Designing a minibinder against barstar

The target is barstar, the barnase ribonuclease inhibitor, from Butyrivibrio.

Target sequence: MEKVFYIDLSGIKSKEEFHNALERELPLPEYYGGNLDALYDVLTDVSDEWNIIFYNSSDLKLGMEKYFSSFEKLCRNVTRENECVRIRIYP

Starting binder: MSEIERAIDELERELGDKYRRFFKIMRRLVRRAKKYSKEYLKKRAEYLMRKWREFIRSVEDPEDGRKLLELTEKAKEYIKREYGLEDLQ

Computed backbone of the complex, before any changes:
Amino acid sequence: MEKVFYIDLSGIKSKEEFHNALERELPLPEYYGGNLDALYDVLTDVSDEWNIIFYNSSDLKLGMEKYFSSFEKLCRNVTRENECVRIRIYP
Amino acid sequence: MSEIERAIDELERELGDKYRRFFKIMRRLVRRAKKYSKEYLKKRAEYLMRKWREFIRSVEDPEDGRKLLELTEKAKEYIKREYGLEDLQ
Repeated sequence: MEKVFYIDLSGIKSKEEFHNALERELPLPEYYGGNLDALYDVLTDVSDEWNIIFYNSSDLKLGMEKYFSSFEKLCRNVTRENECVRIRIYP
Repeated sequence: MSEIERAIDELERELGDKYRRFFKIMRRLVRRAKKYSKEYLKKRAEYLMRKWREFIRSVEDPEDGRKLLELTEKAKEYIKREYGLEDLQ
């Protein structure tokens, strides 16, 4: 059964706030360390069907351009490695 | 190639694609283990051991289930020995 998650990225100004938003909306395992490497491990460990929809991403992209680029690359790598996870990122 | 990677590959050849994600995730844990701190490795390994045991309880073929569980315990013992995680689990 597919689980759908909607993650509002508006108003995020730091890496900490970004991962706090994820922790609020995703059922993250106890090993989650609040960084992109840990996020990759979580998303590639998922065996259920997950559909994750990130939205209001424009401010994060503009304010944290390099980090957002790393996050986008991570999402592409996850969907290539784990067919159970779909990810969409919307402005 | 480590002893546990050989064990993973051997059982995958025997059981086929039926449990592909099980073998893929286990192989990934073993291959990336040295990149992690002991604390992170312990937490992630304990999480995965729990999820694998849960998955195994749902396996229809009891012979397959026994073999997958045996491999799971071998992976745990390998991680404990190689990374000094004496109370892993």

None of these binders has been made or assayed, so every structure and outcome is a prediction.

Problem: Round 1 makes K34P in a binder loop, where Lys34 has no lasting contact with the target. What would you anticipate for binding?

Solution: A predicted improvement, and K34P becomes the incumbent, the design on which further mutations are made. Pro34 also stays clear of the target, but binder Lys35 gains a salt bridge to target Asp37, and binder Arg28 trades target Tyr40 and Asp41 for Glu81 and the Thr44 backbone. Proline may stiffen the loop in a useful shape.

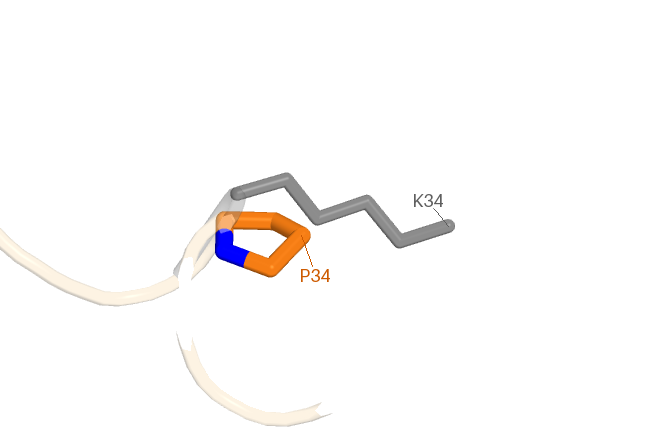
K34P, with the old side chain gray and the new one orange; target residues, otherwise blue, are too distant to appear. Dashes in these pictures mark polar contacts in a single prediction; the text follows the consensus of the predictions, so the two can differ.

Problem: Round 2 tries R32F. Binder Arg32 rests against target Tyr40 and forms a salt bridge with Asp41. How does the variant bind compared with the incumbent?

Solution: It is predicted to bind far more weakly and is dropped. Phe32 finds no stable partner, and the bridge to target Asp37 disappears, although binder Arg28 regains Asp41. A neutral ring probably cannot replace a positive charge beside these acids.

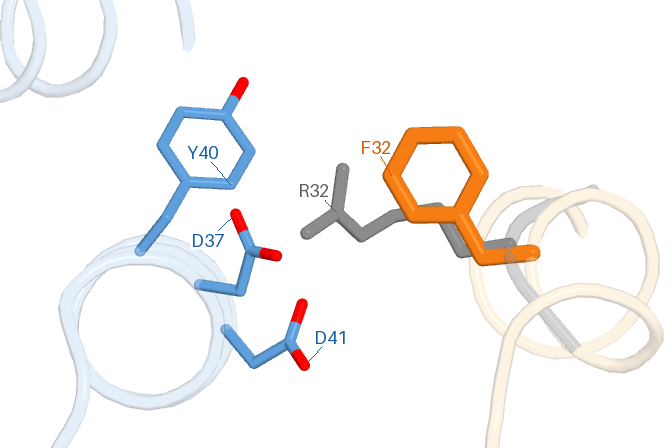
R32F beside target Asp37, Tyr40 and Asp41.

Problem: In round 3, binder Tyr36 touches and hydrogen-bonds to target Asp41. Does Y36K weaken or strengthen binding?

Solution: It strengthens predicted binding and is kept. Lys36 forms a salt bridge with Asp41, suggesting that a charged amine suits this carboxylate better than a neutral hydroxyl does.

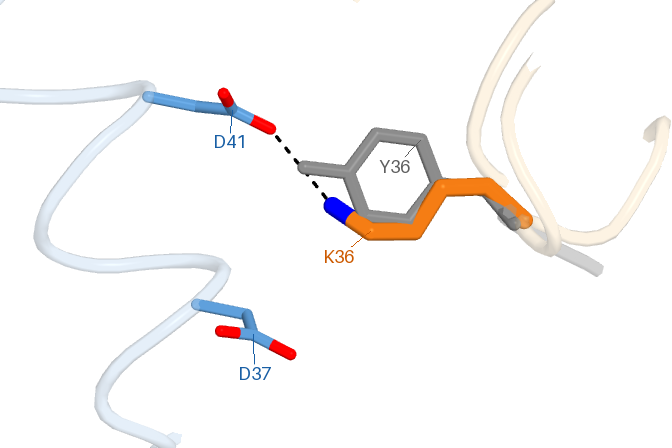
Y36K with target Asp37 and Asp41.

Problem: Round 4 makes F55Y in the binder's third helix, where Phe55 does not engage the target. Is it true that binding would be unaffected?

Solution: Yes, predicted binding is essentially unchanged, and the incumbent stays. Tyr55 is also off the interface, so its added hydroxyl presumably has little to offer.

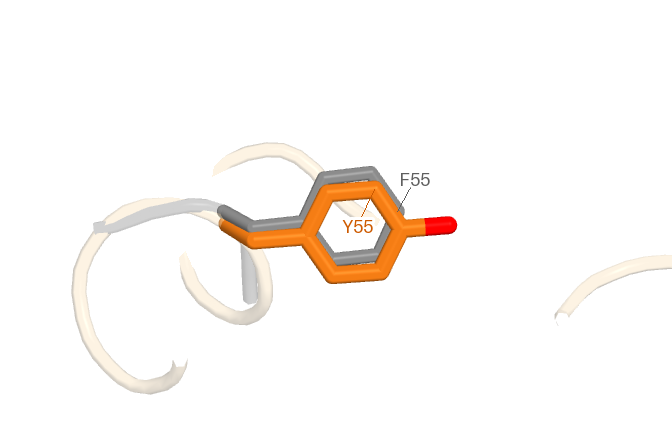
F55Y, with no target residue near enough to show.

Problem: Round 5 combines R20S/R21E/K36R. Binder Arg20 pairs with target Glu83, Arg21 lies against target Ser47 and Cys84, and Lys36 pairs with target Asp41. Is this an upgrade or a downgrade?

Solution: A large predicted downgrade, and it is discarded. The binder cannot be placed reliably on the target. Removing two positive charges and adding a negative one near an acidic loop is a plausible cause, but no single mutation can be blamed.

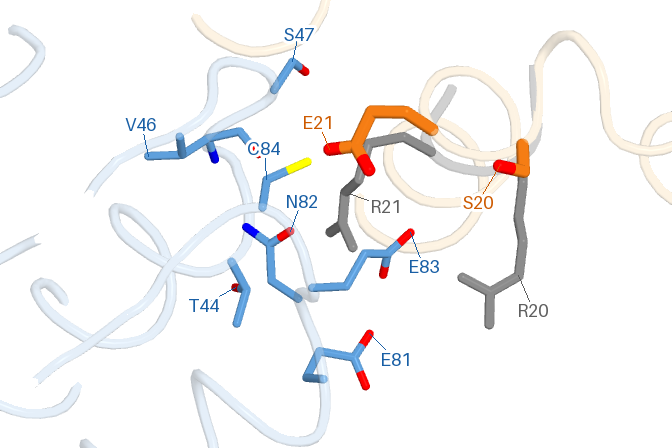
R20S/R21E overlaid on the earlier pose, near target Ser47, Glu81, Glu83 and Cys84.

Problem: Round 6 tries K24R/R28T. Binder Lys24 touches target Glu81 and bonds to its backbone, while Arg28 contacts target Thr44 and Glu81 and forms a salt bridge with Asp45. Gain, loss or wash?

Solution: A heavy predicted loss, so the incumbent stands. The binder shifts, with Arg24 hydrogen-bonding to target Asn82 and the backbone of Thr44 and Val46, while Thr28 only grazes the former partners of Arg28. Threonine may lack the reach and charge needed there, though its effect is not isolated.

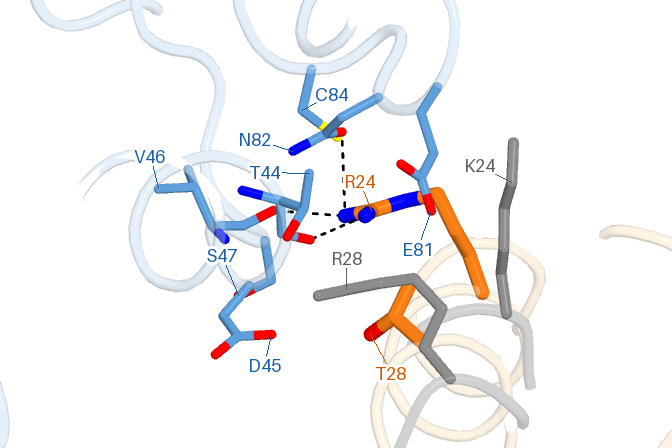
K24R/R28T among target Thr44, Asp45, Val46, Glu81 and Asn82.

Problem: Round 7 makes K24R/R53Y. Binder Lys24 contacts target Glu81, and binder Arg53 has no regular target partner. What outcome would you expect?

Solution: A steep decline in predicted binding, and neither mutation is kept. Arg24 bonds as in round 6, Tyr53 stays off the target, and binder Lys36 loses its bridge to target Asp41. That loss may matter, but either mutation could be responsible.

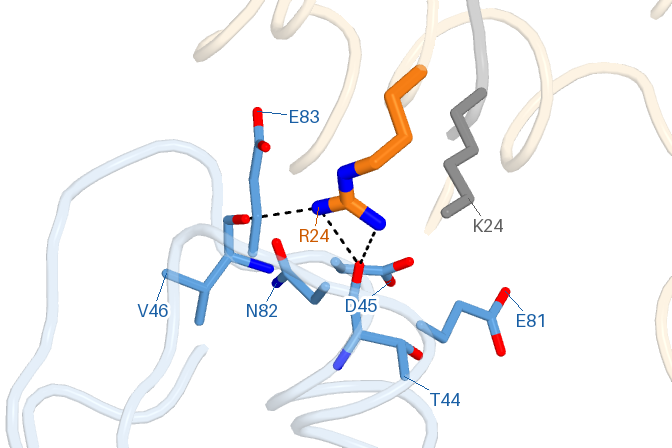
K24R near target Thr44, Val46, Glu81 and Asn82.

Problem: Round 8 tries R20N/K43H. Binder Arg20 pairs with target Glu83, and binder Lys43 leans on target Tyr31. How does binding compare with the incumbent's?

Solution: It is computed to be much weaker, and the pair is rejected. No trustworthy bound arrangement emerges. Both mutations shorten a side chain and reduce positive charge, which may suit this acidic surface poorly.

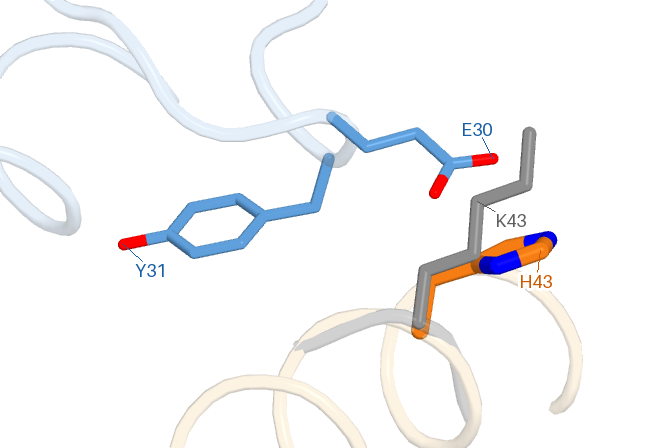
K43H superimposed on the earlier pose, beside target Glu30 and Tyr31.

Problem: In round 9, binder Arg21 touches target Ser47 and Cys84, while binder Arg44 lies against target Tyr31 and Asp41 and pairs with Asp45. Does R21T/R44Y weaken or strengthen binding?

Solution: It strengthens modelled binding, giving a new incumbent. Thr21 just brushes Ser47, and Tyr44 preserves the packing while hydrogen-bonding to Asp45. Binder Arg32 adds contacts with target Asp41 and Thr44 and a salt bridge to Asp45, perhaps compensating for the lost charge. Neither mutation can take sole credit.

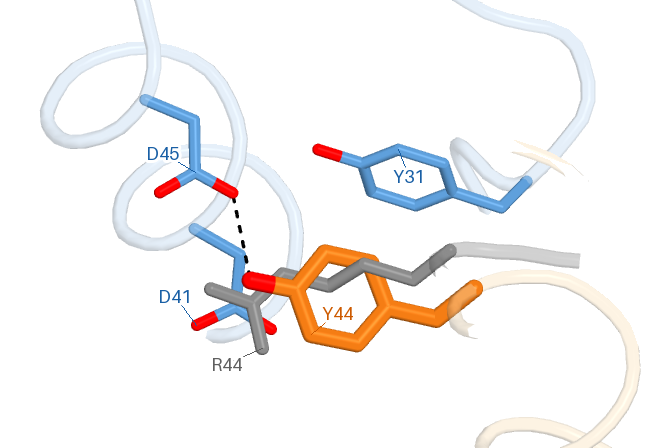
R44Y with target Tyr31, Asp41 and Asp45.

Problem: Round 10 makes T21N, where binder Thr21 lightly touches target Ser47. Is it an upgrade or a downgrade?

Solution: A predicted downgrade, so Thr21 stays. Asn21 touches Ser47 just as lightly, and the contacts do not explain the difference.

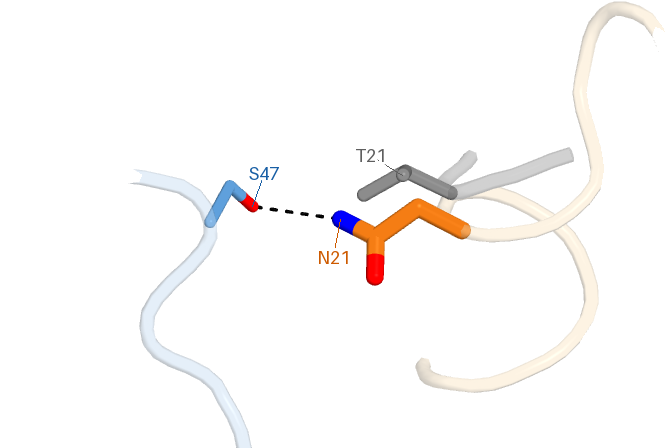
T21N next to target Ser47.

Problem: Round 11 tries R20S alone. In this incumbent, binder Arg20 has no persistent target contact. Gain, loss or wash?

Solution: A predicted wash, and Arg20 is retained. Ser20 has no partner either, so in this setting there seems to be little to lose.

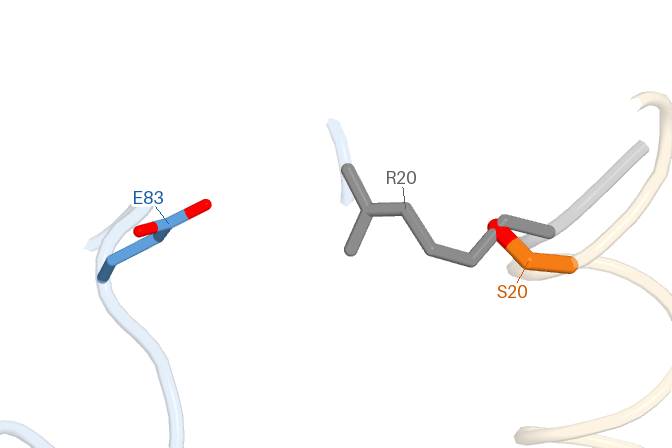
R20S with target Glu83.

Problem: Round 12 makes R32Y/Y40L. Binder Arg32 bridges target Asp41 and Asp45 and bonds to Thr44. The binder's Tyr40 sits against target Tyr31 and Ala38 and hydrogen-bonds to Asp41. What would you anticipate?

Solution: A sharp predicted decline, leaving the incumbent in place. The complex is too uncertain to assign contacts. Losing both a charge and a hydroxyl directed at Asp41 is a likely reason.

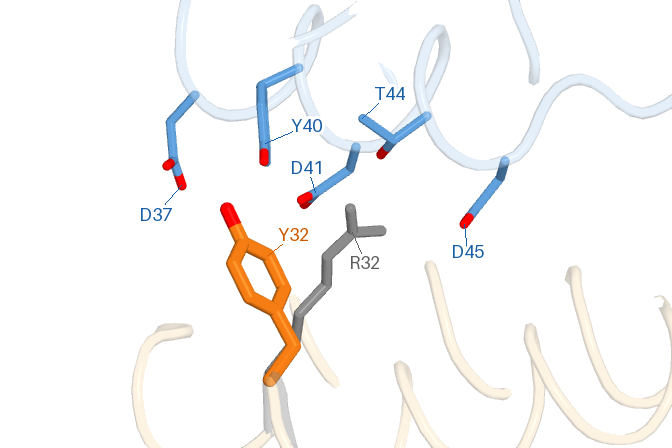
R32Y overlaid on the earlier pose, near target Asp41, Thr44 and Asp45.

Problem: Round 13 tries K18E/W52F. Neither binder Lys18, in a loop, nor Trp52, in the third helix, holds a contact with the target. How does the variant compare with the incumbent?

Solution: It is expected to bind far more weakly and is set aside. It has no dependable placement, and the old contacts offer no explanation. Charge repulsion or disturbed packing within the binder is possible.

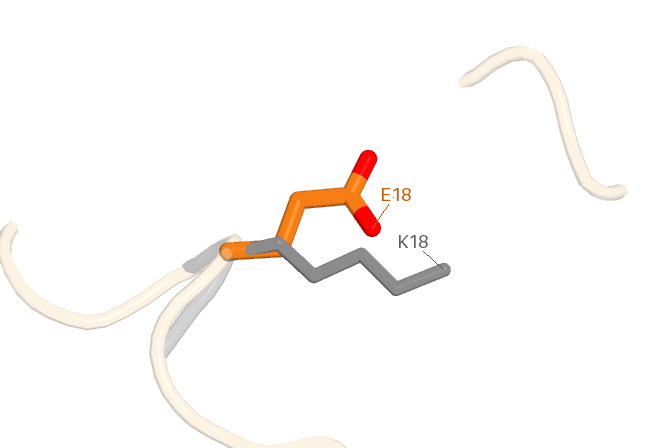
K18E on the earlier pose, with no target residue close enough to draw.

Problem: In round 14, binder Arg32 engages target Asp41, Thr44 and Asp45, binder Tyr44 contacts target Tyr31, Asp41 and Asp45, and binder Leu48 skims Asp45. Does R32H/Y44L/L48H weaken or strengthen binding?

Solution: It greatly weakens predicted binding and is not kept. His32 only grazes target Tyr40, and Leu44 retains just Tyr31. His48 gains a hydrogen bond to Asp45, apparently too little to offset the lost bonds to the two aspartates.

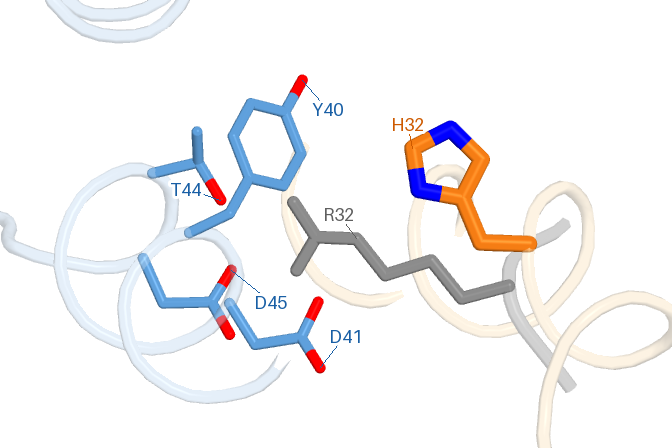
R32H beside target Tyr40, Asp41, Thr44 and Asp45.

Problem: Round 15 makes Y47N. Binder Tyr47 lies across target Pro29, Glu30 and Tyr31. Is it true that binding would be unaffected?

Solution: No, predicted binding drops steeply, and Tyr47 stays. The variant has no convincing bound position. Small, polar asparagine probably cannot cover this target loop as an aromatic ring does.

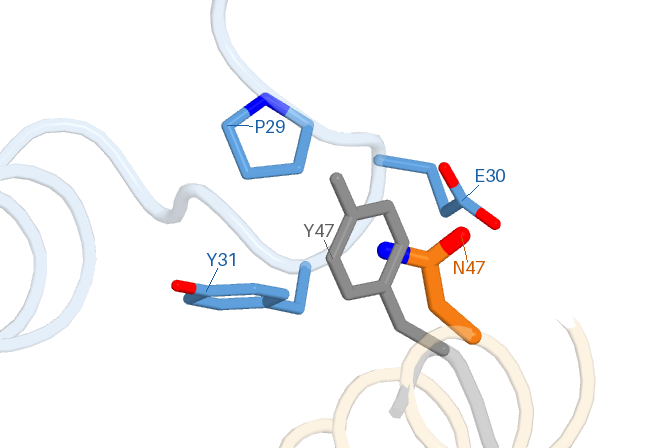
Y47N superimposed on the earlier pose, with target Pro29, Glu30 and Tyr31.

Problem: Round 16 combines R20S/K36Y/K43R. Binder Arg20 has no steady partner, Lys36 pairs with target Asp41, and Lys43 touches target Tyr31. Upgrade or downgrade?

Solution: A large predicted downgrade, so the incumbent remains. The new contacts cannot be read reliably. R20S alone is neutral and K36Y undoes the gain of round 3, which points to the lost salt bridge, though K43R may contribute.

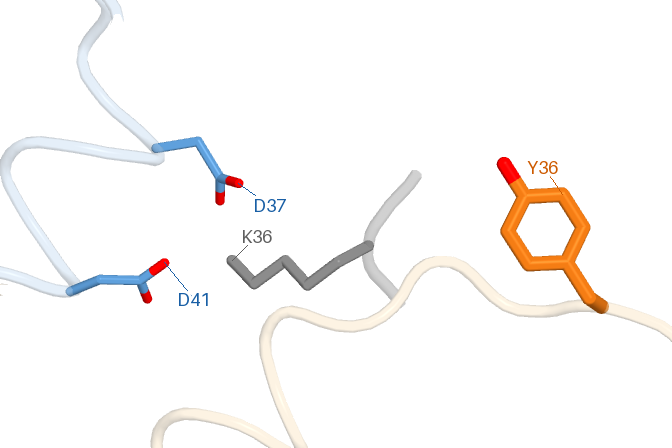
K36Y overlaid on the earlier pose, near target Asp37 and Asp41.

Problem: Round 17 tries I25F in the binder's second helix, where Ile25 rests on target Asp45. Gain, loss or wash?

Solution: A predicted loss, and Ile25 is retained. Phe25 touches the same residue, so the contacts leave the result unexplained, although the larger ring may fit less comfortably.

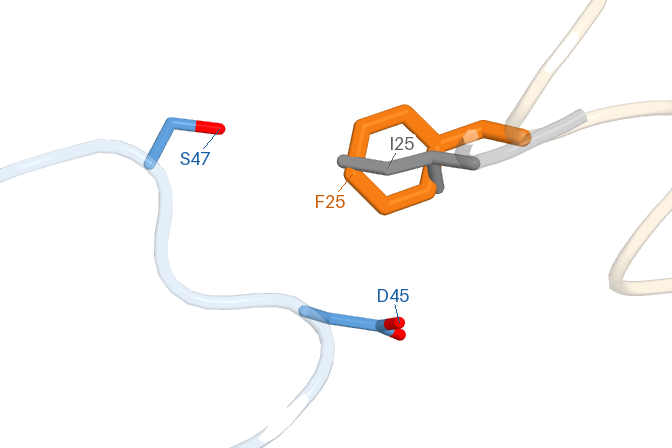
I25F with target Asp45 and Ser47.

Problem: Round 19 makes K24R/Y44R/M49L. Binder Lys24 and Met49 currently lack stable target contacts, while Tyr44 touches target Tyr31 and Asp41 and hydrogen-bonds to Asp45. What would you anticipate?

That question follows round 18, which comes first and is made on the same incumbent: R32A/Y40A/L48V. Binder Arg32 engages target Asp41, Thr44 and Asp45, binder Tyr40 contacts target Tyr31, Ala38 and Asp41, and binder Leu48 brushes Asp45. What would you expect from round 18?

Solution: A severe predicted decline for R32A/Y40A/L48V, which is discarded. No reliable complex is found. Alanines offer neither charge nor side-chain hydrogen bonds, so the hold on the aspartates is probably lost, though the three effects cannot be separated.

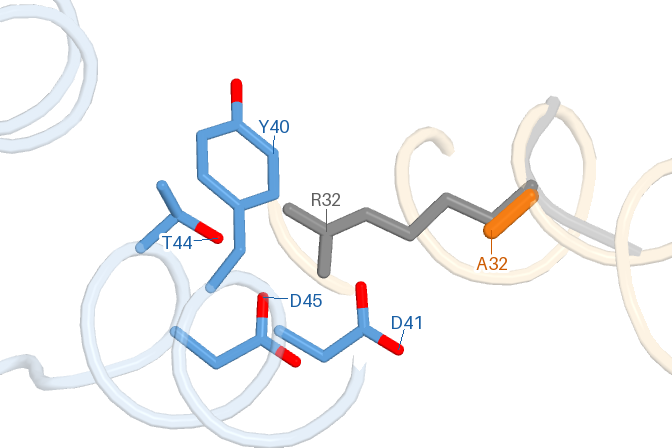
R32A on the earlier pose, beside target Tyr40, Asp41, Thr44 and Asp45.

Problem: How, then, does the round 19 variant, K24R/Y44R/M49L, bind compared with the incumbent?

Solution: It is predicted to bind more tightly and becomes the incumbent. Binder Arg24 hydrogen-bonds to target Asn82 and the Thr44 backbone, Arg44 restores its salt bridge to target Asp45, and Leu49 stays off the interface. Binder Arg20 and Arg28 gain bridges to target Glu83 and Asp41 respectively, while binder Arg32 lets go of Asp41. Arg24 may fit better than in rounds 6 and 7 because binder position 21 is now small, but the accompanying mutations also differ.

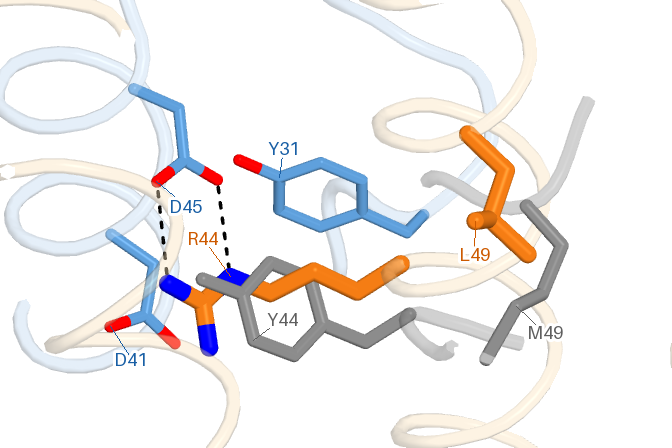
Y44R/M49L with target Tyr31, Asp41 and Asp45.

The best design overall carries R21T/K24R/K34P/Y36K/M49L and is predicted to bind far better than the start, with a confidently modelled interface.

Final binder: MSEIERAIDELERELGDKYRTFFRIMRRLVRRAPKKSKEYLKKRAEYLLRKWREFIRSVEDPEDGRKLLELTEKAKEYIKREYGLEDLQ

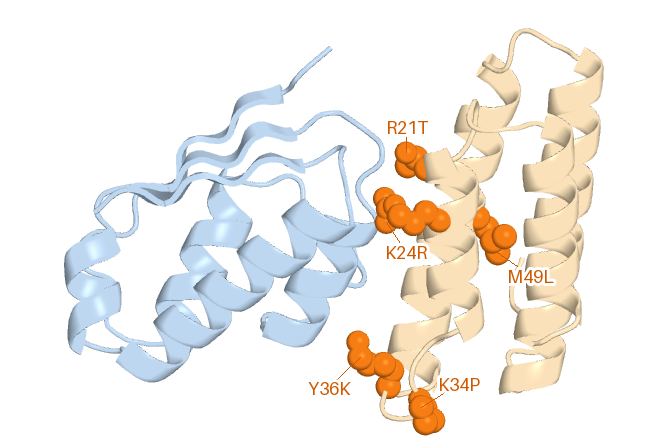
The final complex, with the target pale blue, the binder pale orange and side chains that differ from the start as orange spheres.

The predictions favor long, positive side chains facing the target's acidic helix, with binder Arg28 and Lys36 at target Asp41 and binder Arg44 at Asp45, although tyrosine also serves at position 44. Binder Arg32 is worth preserving even though its contacts fade in the final model, since every variant replacing it fares far worse. Around target Pro29 and Tyr31, the predictions favor aromatic packing from binder Tyr47, supported by binder Tyr40 and Lys43, which are only ever changed alongside other residues.

Elsewhere in the binder, they favor proline over lysine at 34, threonine over asparagine at 21 and isoleucine over phenylalanine at 25, while Arg24 helps, if at all, only in some combinations. They argue against replacing the ring at 47 with a small polar group, stripping away the partners of target Asp41 and Asp45 and, less certainly, adding negative charge to a binder facing so acidic a surface.